# Designing a minibinder against FliL

The target is FliL, a flagellar protein from Gammaproteobacteria. The binding site spans a strand, the loops on either side of it and a neighboring helix. The binder is a 74-residue miniprotein with three helices at the interface.

Target sequence: MSLMMSLSNKPRTFALLLLCSVMSSISYAEEDEKPIPAYVELKPNFVVNHIGNESQLKYIKTSISIRTDETKKELIEANMPLVRDAIVMFLSSRTTEQVTGAIAREKTRADAAIAVNTALEEETGTTPVQDILFASFVTQ

Starting binder: DQQRFIEEFFRRHPEFAGFPNERVLLNFLSIFYGAEDDEEAALREARALFEFHKRRYGLPESFFDLFLALFREQ

A model of the two together, with the target as the first chain:
């Protein structure tokens, strides 16, 4: 109603725009298209062995959260065992070099997101993970 | 450590040896070690994970009970 009143000051829209179909098209394109960000915290934390150099095994202890949006949060939560399995398998296959230093951890974080999305796509047909966050990341 | 646990589990229960059961054991150990003092959270999450893998791989209920028995010995 107030949008109709503000548009009435424009001669072109005022002339024929009482055709409400045009206003309907404009209004629903504007506001509700952005998904609201959401996060899924994966508890308990993860403790996973990874293959170190030679025969020495080292483990990773980390807190993990998944960034997604509100429309996909329940999908991830409903498949939590699949998500955890993908993460455990991914982390267990990392080497010390892949998790040491900021550049290596950034690549590992990106690859973790791919691994989880691959598993979820096979089960659900969607790839809902926007990012994986390692909140505390300790290696031995 | 996790590797020693898995080797002992399959030594005691050779009928479960190999993939995918090793994968399931890795998931259980991650949960229990990651939960630290919160055993109730660990049991809840491990049960959910077992039910998922039971549907996926056809695991018997005894598999989870045997895991818990060995874990509690350690």
């Amino acid at each position: 109603m107030s949008l109709m009143m503000s548009l009435s000051n424009k001669p072109r829209t005022f002339a024929l725009l009482l055709l409400c179909s045009v206003m309907s098209s404009i209004s629903y394109a504007e506001e509700d298209e952005k998904p609201i960000p959401a996060y899924v915290e994966l508890k308990p934390n993860f403790v996973v062995n990874h293959i170190g150099n030679e025969s020495q095994l080292k483990y990773i202890k980390t807190s993990i959260s998944i960034r997604t949006d509100e429309t996909k949060k329940e999908l991830i939560e409903a498949n939590m065992p699949l998500v955890r399995d993908a993460i455990v398998m991914f982390l267990s296959s990392r080497t010390t070099e892949q998790v040491t230093g900021a550049i290596a951890r950034e690549k590992t974080r990106a690859d973790a997101a791919i691994a989880v999305n691959t598993a979820l796509e096979e089960e659900t047909g969607t790839t809902p993970v926007q990012d994986i966050l390692f909140a505390s990341f300790v290696t031995q | 450590d996790q590797q020693r646990f898995i080797e002992e589990f399959f030594r005691r229960h050779p009928e479960f040896a190999g993939f995918p059961n090793e994968r399931v054991l890795l998931n259980f150990l991650s949960i229990f070690y990651g939960a630290e003092d919160d055993e109730e959270a660990a049991l809840r999450e491990a049960r959910a994970l077992f039910e998922f893998h039971k549907r996926r791989y056809g695991l018997p209920e005894s598999f989870f009970d045997l895991f818990l028995a060995l874990f509690r010995e350690q």

None of these binders has been made or tested, and all structures and binding effects are predictions. Each variant is built on the best design so far, called the reference, and compared with it.

## The second helix and its neighbors

The first replacement is Asn27→Ala. The binder's Asn27 hydrogen-bonds to the side chain and backbone of target Asp85 and lies against Val88. Predicted binding is weaker, so the starting design remains the reference. Alanine only grazes Val88, and the loss of the amide's hydrogen bonds probably outweighs the extra contacts that binder Gln2 makes with the target strand.

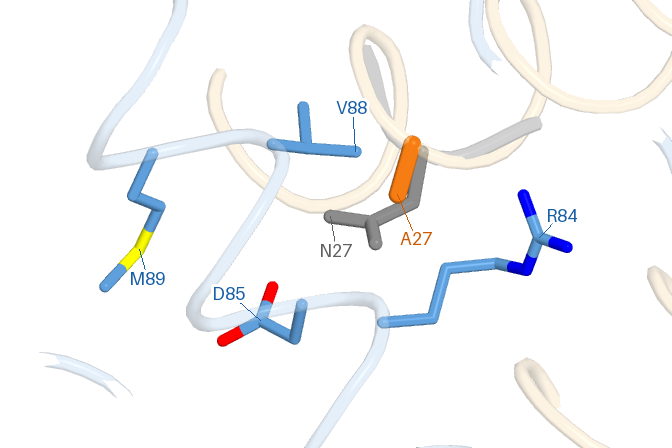
Asn27→Ala near target Asp85 and Val88, with the old side chain gray, the new one orange and target residues blue. In every panel, a dashed line is a polar contact in that particular model; a bond that most other predictions lack is treated as absent in the text.

Leu26→Tyr changes a binder residue in light contact with target Val88 and Met89. The modelled interaction gets much weaker, and the variant has no reliable placement on the target. The longer, rigid aromatic side chain may not fit where leucine does.

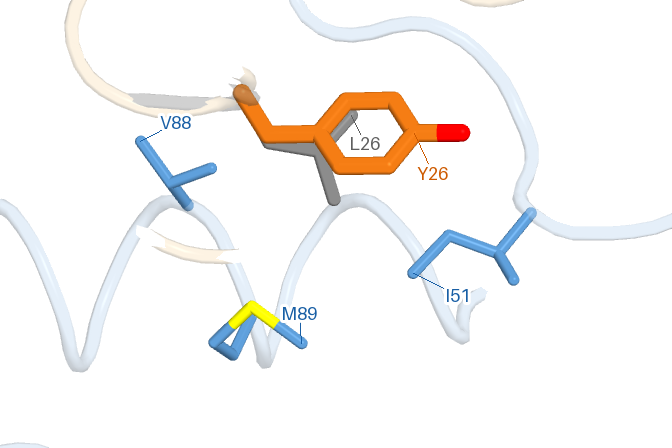
Leu26→Tyr beside target Ile51, Val88 and Met89.

Glu45→Leu and Phe52→Tyr come together in the binder's third helix, where Glu45 rests on target Pro44 and Phe52 on Pro81 and Leu82. The pair is computed to be strongly unfavorable. Leu45 meets target Arg84 instead, Tyr52 keeps the same partners, and binder Glu36 loses its salt bridge to target Lys61. Removing an acid near basic residues or adding a hydroxyl at a nonpolar patch could each be costly, but their effects cannot be separated.

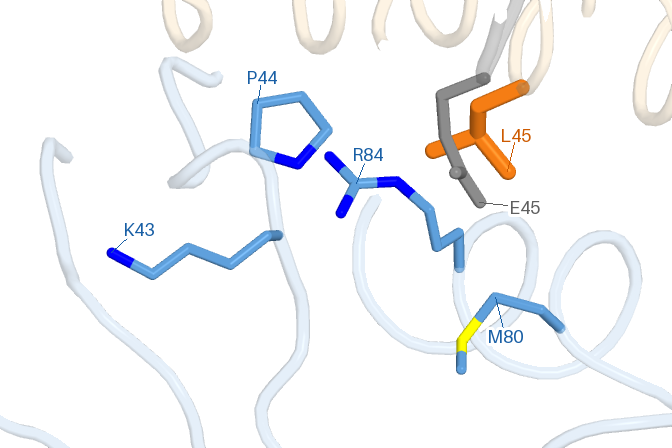
Glu45→Leu among target Lys43, Pro44, Met80 and Arg84.

Another variant combines Ser30→Asp with Ala35→Leu. The binder's Ser30 hydrogen-bonds to the backbone of target Val47, and Ala35 sits against Pro44. Predicted binding is far weaker, with no dependable bound arrangement. Both replacements enlarge small residues close to the target, and aspartate also brings a charge up to the strand's backbone, so either could be responsible.

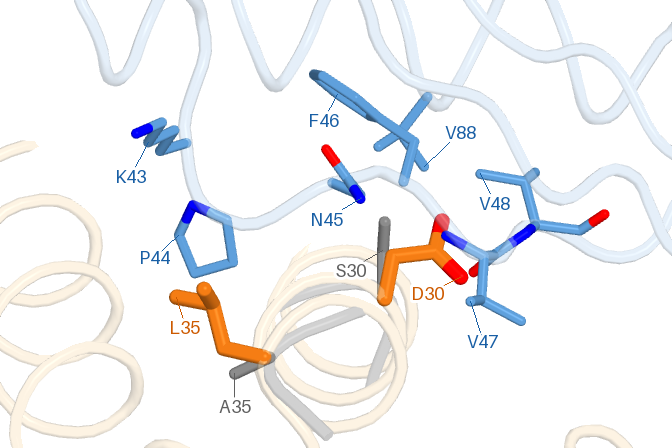
Ser30→Asp and Ala35→Leu, laid onto the reference pose, near target Pro44, Val47 and Val88.

Asn27→Lys returns to the binder amide that bonds with target Asp85 and touches Val88. The replacement is computed to be highly unfavorable, and the complex becomes uncertain. Although lysine could in principle pair with aspartate, this result and the alanine one suggest that the position needs asparagine's short reach and hydrogen-bonding geometry.

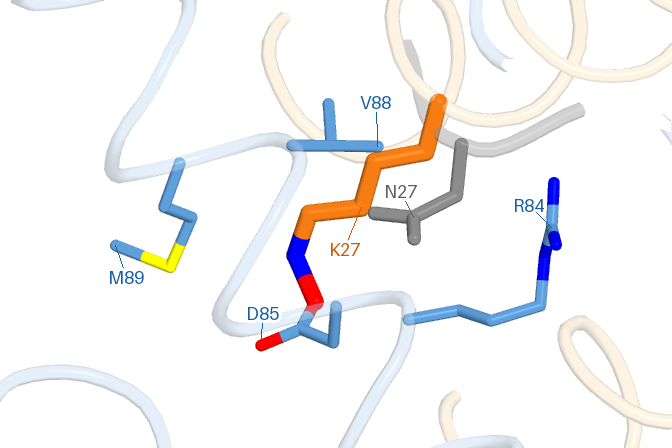
Asn27→Lys next to target Arg84, Asp85, Val88 and Met89.

## Along the target strand

Tyr33→Glu is paired with Asp37→Gly. The binder's Tyr33 lies on target Val47, while Asp37, in a loop, has no lasting contact with FliL. Predicted binding is stronger, and this variant becomes the reference. Glu33 still rests on Val47, Gly37 makes no consistent contact, and binder Gln2 gains a hydrogen bond to the backbone of target Asn49. A slimmer side chain may suit the strand, or glycine may ease the loop's turn.

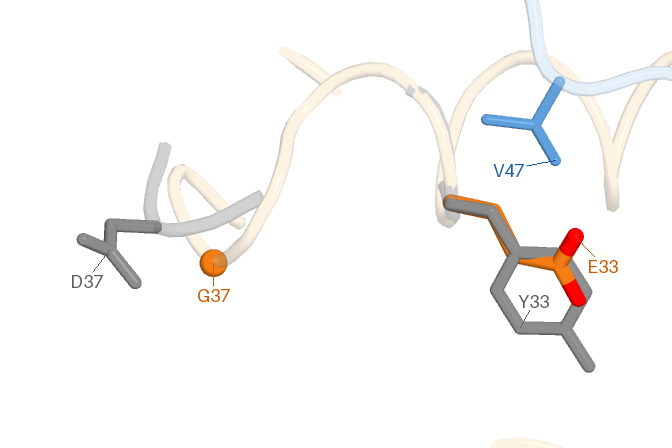
Tyr33→Glu and Asp37→Gly, with target Val47 drawn.

Glu33→Gln removes the charge from the binder residue now lying on target Val47. The modelled interaction is essentially unchanged, and the reference keeps Glu33. Glutamine touches Val47 too, although binder His53 loses contact with target Asp85. The negative charge at position 33 therefore seems dispensable.

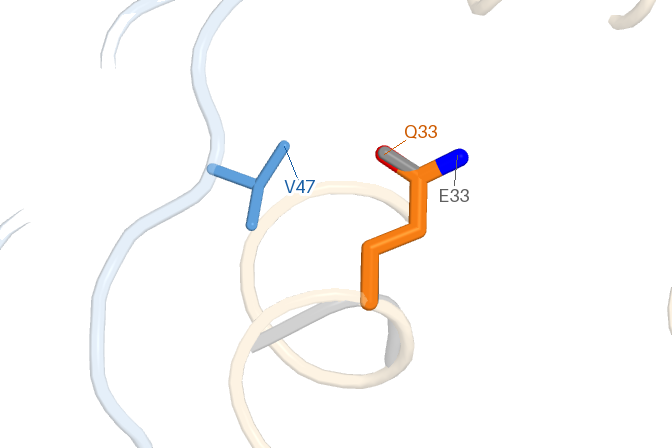
Glu33→Gln against target Val47.

Gly34→Trp alters a point where the binder brushes target Pro44, Asn45 and Val47. Here predicted binding becomes much weaker, and no trustworthy pose emerges. Glycine probably lets the helix approach the strand closely, leaving no room for an indole ring. Sparse contact need not mean empty space.

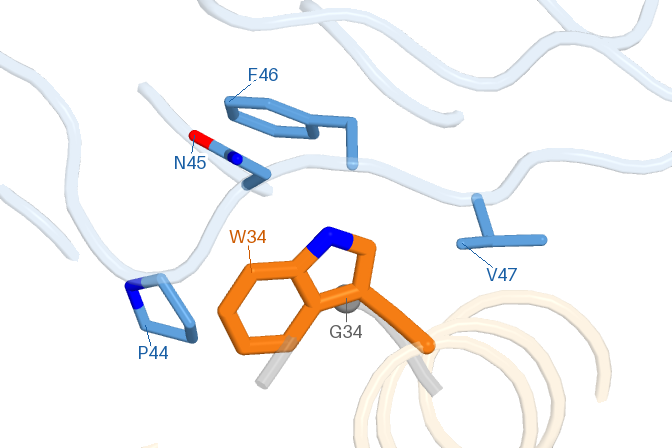
Gly34→Trp facing target Pro44, Asn45, Phe46 and Val47.

## Opposite Asp85 and Met89

The binder's Arg23 forms a salt bridge with target Asp85 and lies along Met89. Replacing it, as Arg23→Val, is computed to be very unfavorable. Valine keeps the Met89 contact but cannot pair with the acid. The binder also loses the contacts of Leu26 with Met89, Asn27 with Asp85 and Glu36 with Lys61. New ones, from Phe19 to Met89 and a His53 hydrogen bond to Asp85, apparently do not compensate.

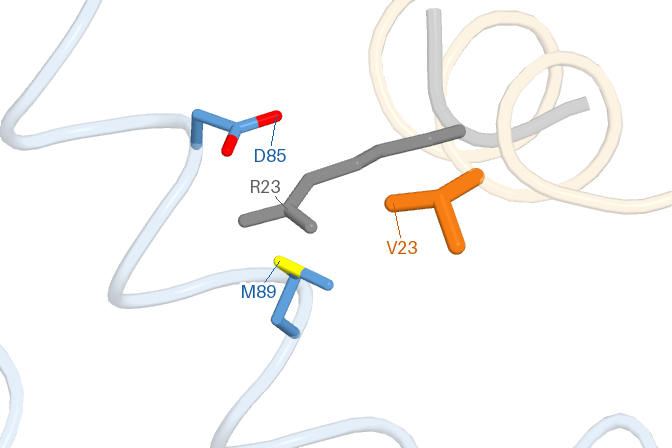
Arg23→Val opposite target Asp85 and Met89.

Arg23→Lys and Glu36→Asp preserve the charges of binder residues that form salt bridges with target Asp85 and Lys61, respectively. The modelled interaction gets markedly weaker. Both bridges persist and Lys23 still touches Met89, so the contacts do not explain the drop. Arginine's broad guanidinium group or glutamate's extra reach might matter.

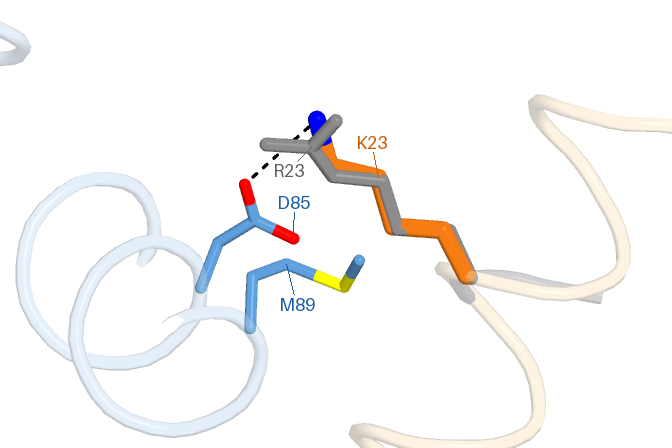
Arg23→Lys with target Asp85 and Met89.

Arg23→Gln puts a neutral amide in place of the binder's partner for target Asp85 and Met89. Predicted binding is much weaker, and the binder's position is unresolved. Taken together, the variants at 23 suggest a preference for arginine's combination of length, charge and hydrogen bonding, though lysine is never tried alone. Arg23 stays.

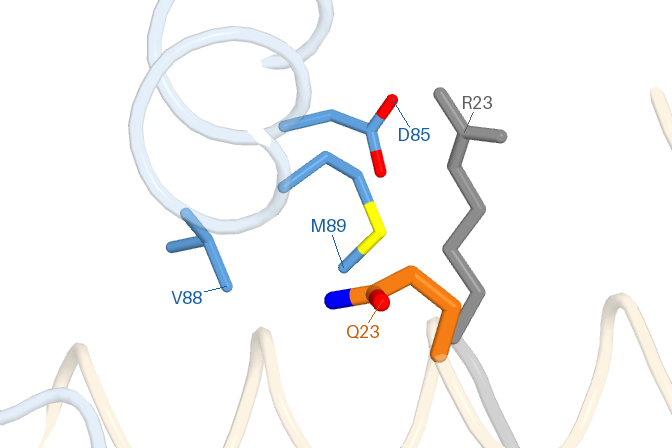
Arg23→Gln, laid onto the reference pose, near target Asp85, Val88 and Met89.

## The first and third helices

Gln2→Met comes with Glu45→Asn. The binder's Gln2 hydrogen-bonds to the backbone of target Val47 and Asn49, and Glu45 touches Pro44. This combination is computed to be strongly unfavorable. Met2 lies against Val47 and Asn49 without those bonds, while Asn45 stays on Pro44. Binder Phe52 gains contact with Asp85, but Leu26 slips off Met89 and Asn27 fits less closely against Asp85. The binder may shift slightly, though neither replacement can be singled out.

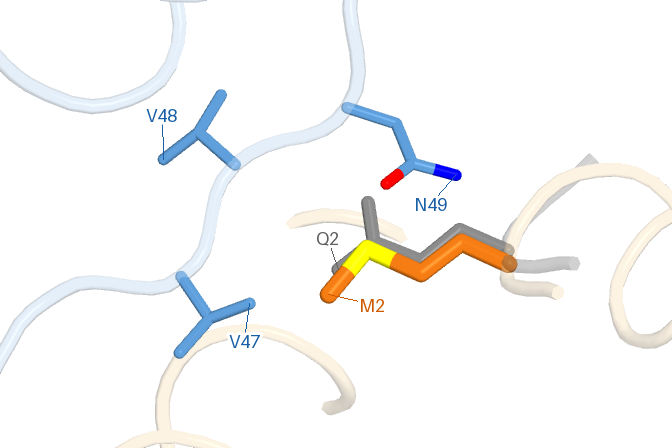
Gln2→Met along target Val47, Val48 and Asn49.

Ala41→Leu enlarges a residue of the binder's third helix that only just reaches target Pro44. The modelled interaction gets stronger, making this the new reference. Leu41 settles against Pro44, and binder Asp1 picks up a contact with target Leu57. The larger nonpolar side chain likely covers more of the proline ring.

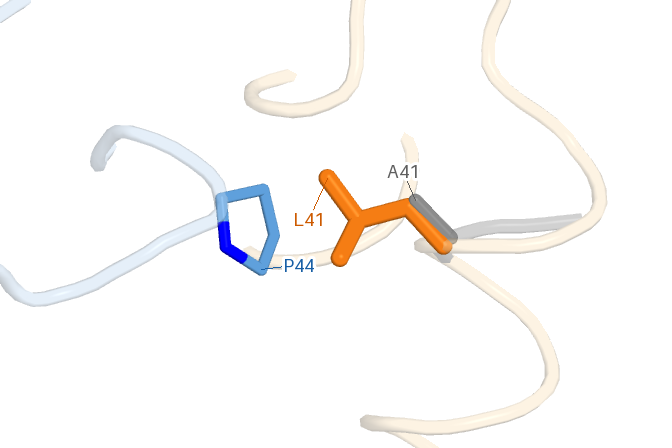
Ala41→Leu beside target Pro44.

Arg56→Glu reverses the charge of a binder residue that, in the reference, forms a salt bridge with target Glu123. Predicted binding is far weaker. Glu56 finds no stable partner, and binder Asn27 loses some contact with target Asp85. The likely cause is that an attraction has been exchanged for repulsion between acids.

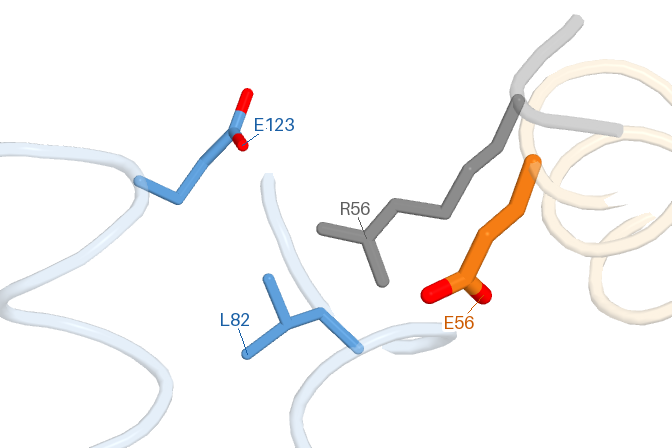
Arg56→Glu near target Leu82 and Glu123.

Leu49→Gln introduces a polar group where the binder rests on target Pro81. The replacement is computed to be favorable and is carried into the reference. Gln49 keeps the contact and adds a hydrogen bond to the Pro81 backbone. Its methylenes can lie against the ring while its amide donates to the carbonyl, which plausibly accounts for the gain.

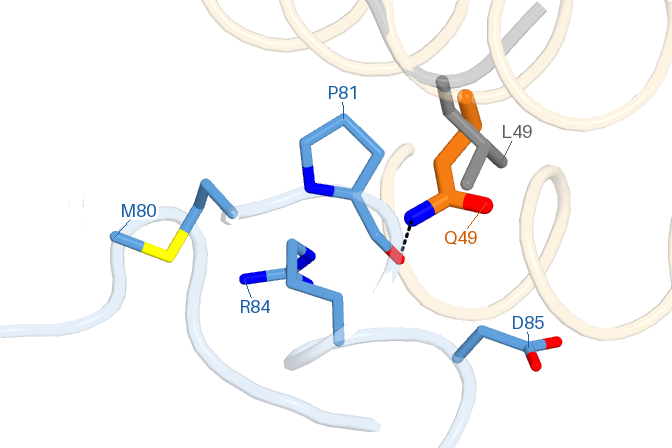
Leu49→Gln among target Met80, Pro81, Arg84 and Asp85.

Glu45→Tyr is combined with Arg55→Lys. The binder's Glu45 touches target Pro44, whereas Arg55 has no regular partner on FliL. Predicted binding stays about the same, and neither replacement is kept. Tyr45 reaches target Lys43 as well as Pro44, and Lys55 remains unengaged. An acid at 45 thus appears not to be essential, at least in this setting.

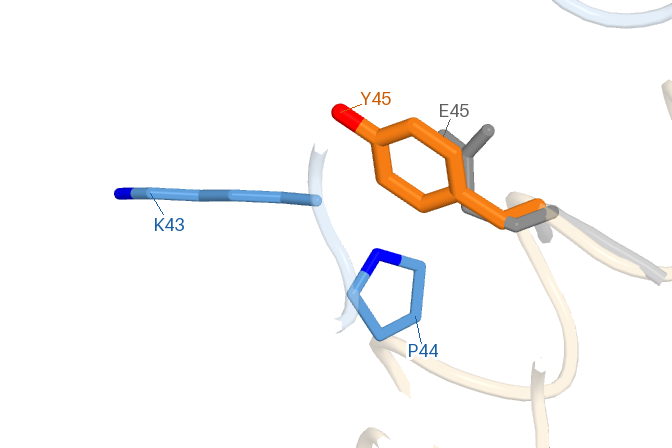
Glu45→Tyr next to target Lys43 and Pro44.

Gln2→Ala and Asn21→Val form another pair. The binder's Gln2 still bonds to the backbone of target Val47 and Asn49, while Asn21 makes no sustained contact. The modelled interaction gets stronger, and the reference takes both replacements. Ala2 touches Asn49, and Val21 remains without a target partner. Binder Gln3 and Ile6 now meet target Ile51, and Gln3 hydrogen-bonds to the Gly52 backbone, although the Glu36 bridge to Lys61 is lost.

A small residue at 2 may let the first helix settle against this loop in a way that methionine would not. Val21 could also contribute through the binder's own fold.

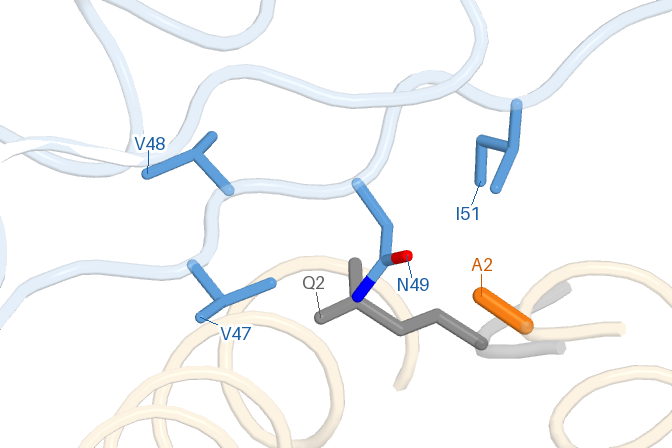
Gln2→Ala near target Val47, Val48, Asn49 and Ile51.

Ile31→Val and Phe52→Ile shrink nonpolar binder residues, the former on target Pro44 and the latter across Pro81, Leu82 and Asp85. Predicted binding is much weaker, so the reference stands. Val31 still touches Pro44, and Ile52 keeps Pro81 and Leu82 but no longer reaches Asp85. The binder also loses the Ile6 contact with Ile51, the His53 hydrogen bond to Asp85 and the Arg56 bridge to Glu123. Either reduction in size could unsettle the fit across the site.

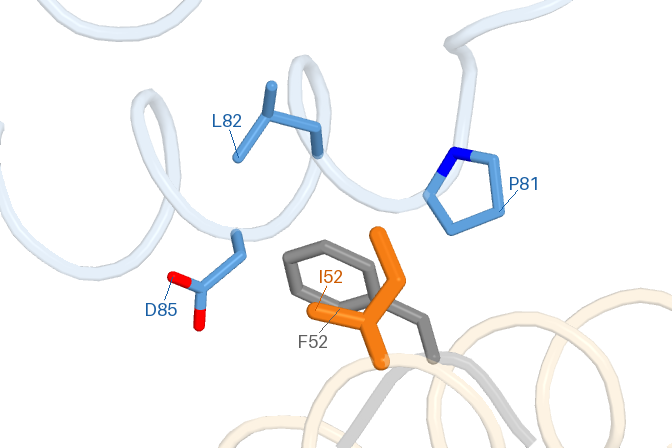
Phe52→Ile against target Pro81, Leu82 and Asp85.

## What FliL wants from a binder

The best design carries Gln2→Ala, Asn21→Val, Tyr33→Glu, Asp37→Gly, Ala41→Leu and Leu49→Gln. Its predicted binding is far stronger than that of the starting design, and its interface is modelled with confidence.

Final binder: DAQRFIEEFFRRHPEFAGFPVERVLLNFLSIFEGAEGDEELALREARAQFEFHKRRYGLPESFFDLFLALFREQ

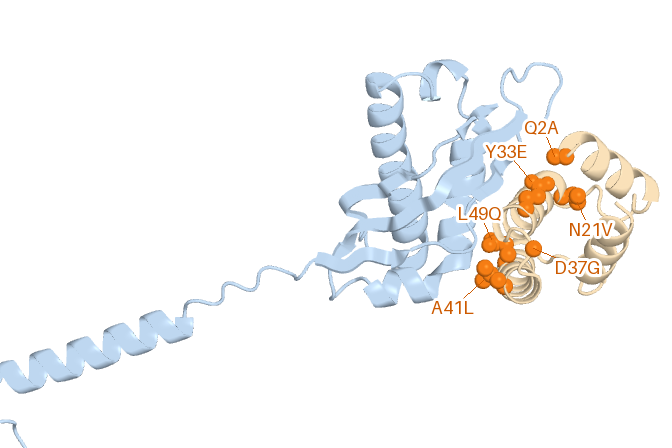
The final complex, with the target pale blue, the binder pale orange and the side chains that differ from the start as orange spheres.

The predictions favor a polar cluster around target Asp85, with a salt bridge from binder Arg23 and hydrogen bonds from Asn27 and His53, though His53 is never varied. They also favor Arg56 opposite target Glu123. At the prolines, they prefer nonpolar cover: binder Leu41 joins Ile31 and Ala35 on Pro44, and Phe52 spans Pro81 and Leu82, while Gln49 adds a backbone hydrogen bond at Pro81.

Along the target strand, the favored arrangement keeps binder Gly34 and the backbone-bonding Ser30, with glutamate or glutamine at 33. Binder Ala2 sits by target Asn49, and Gln3, Ile6, Glu22 and Leu26 gather around Ile51. The evidence for binder positions 2, 30, 31, 35 and 52 comes only from paired replacements and is less certain.

The predictions argue against bulky aromatics at binder positions 26 and 34, against giving up Arg23 or Asn27, and against an acid facing target Glu123. They favor added bulk where there seems to be room, as at position 41, and polar groups that can reach a matching partner.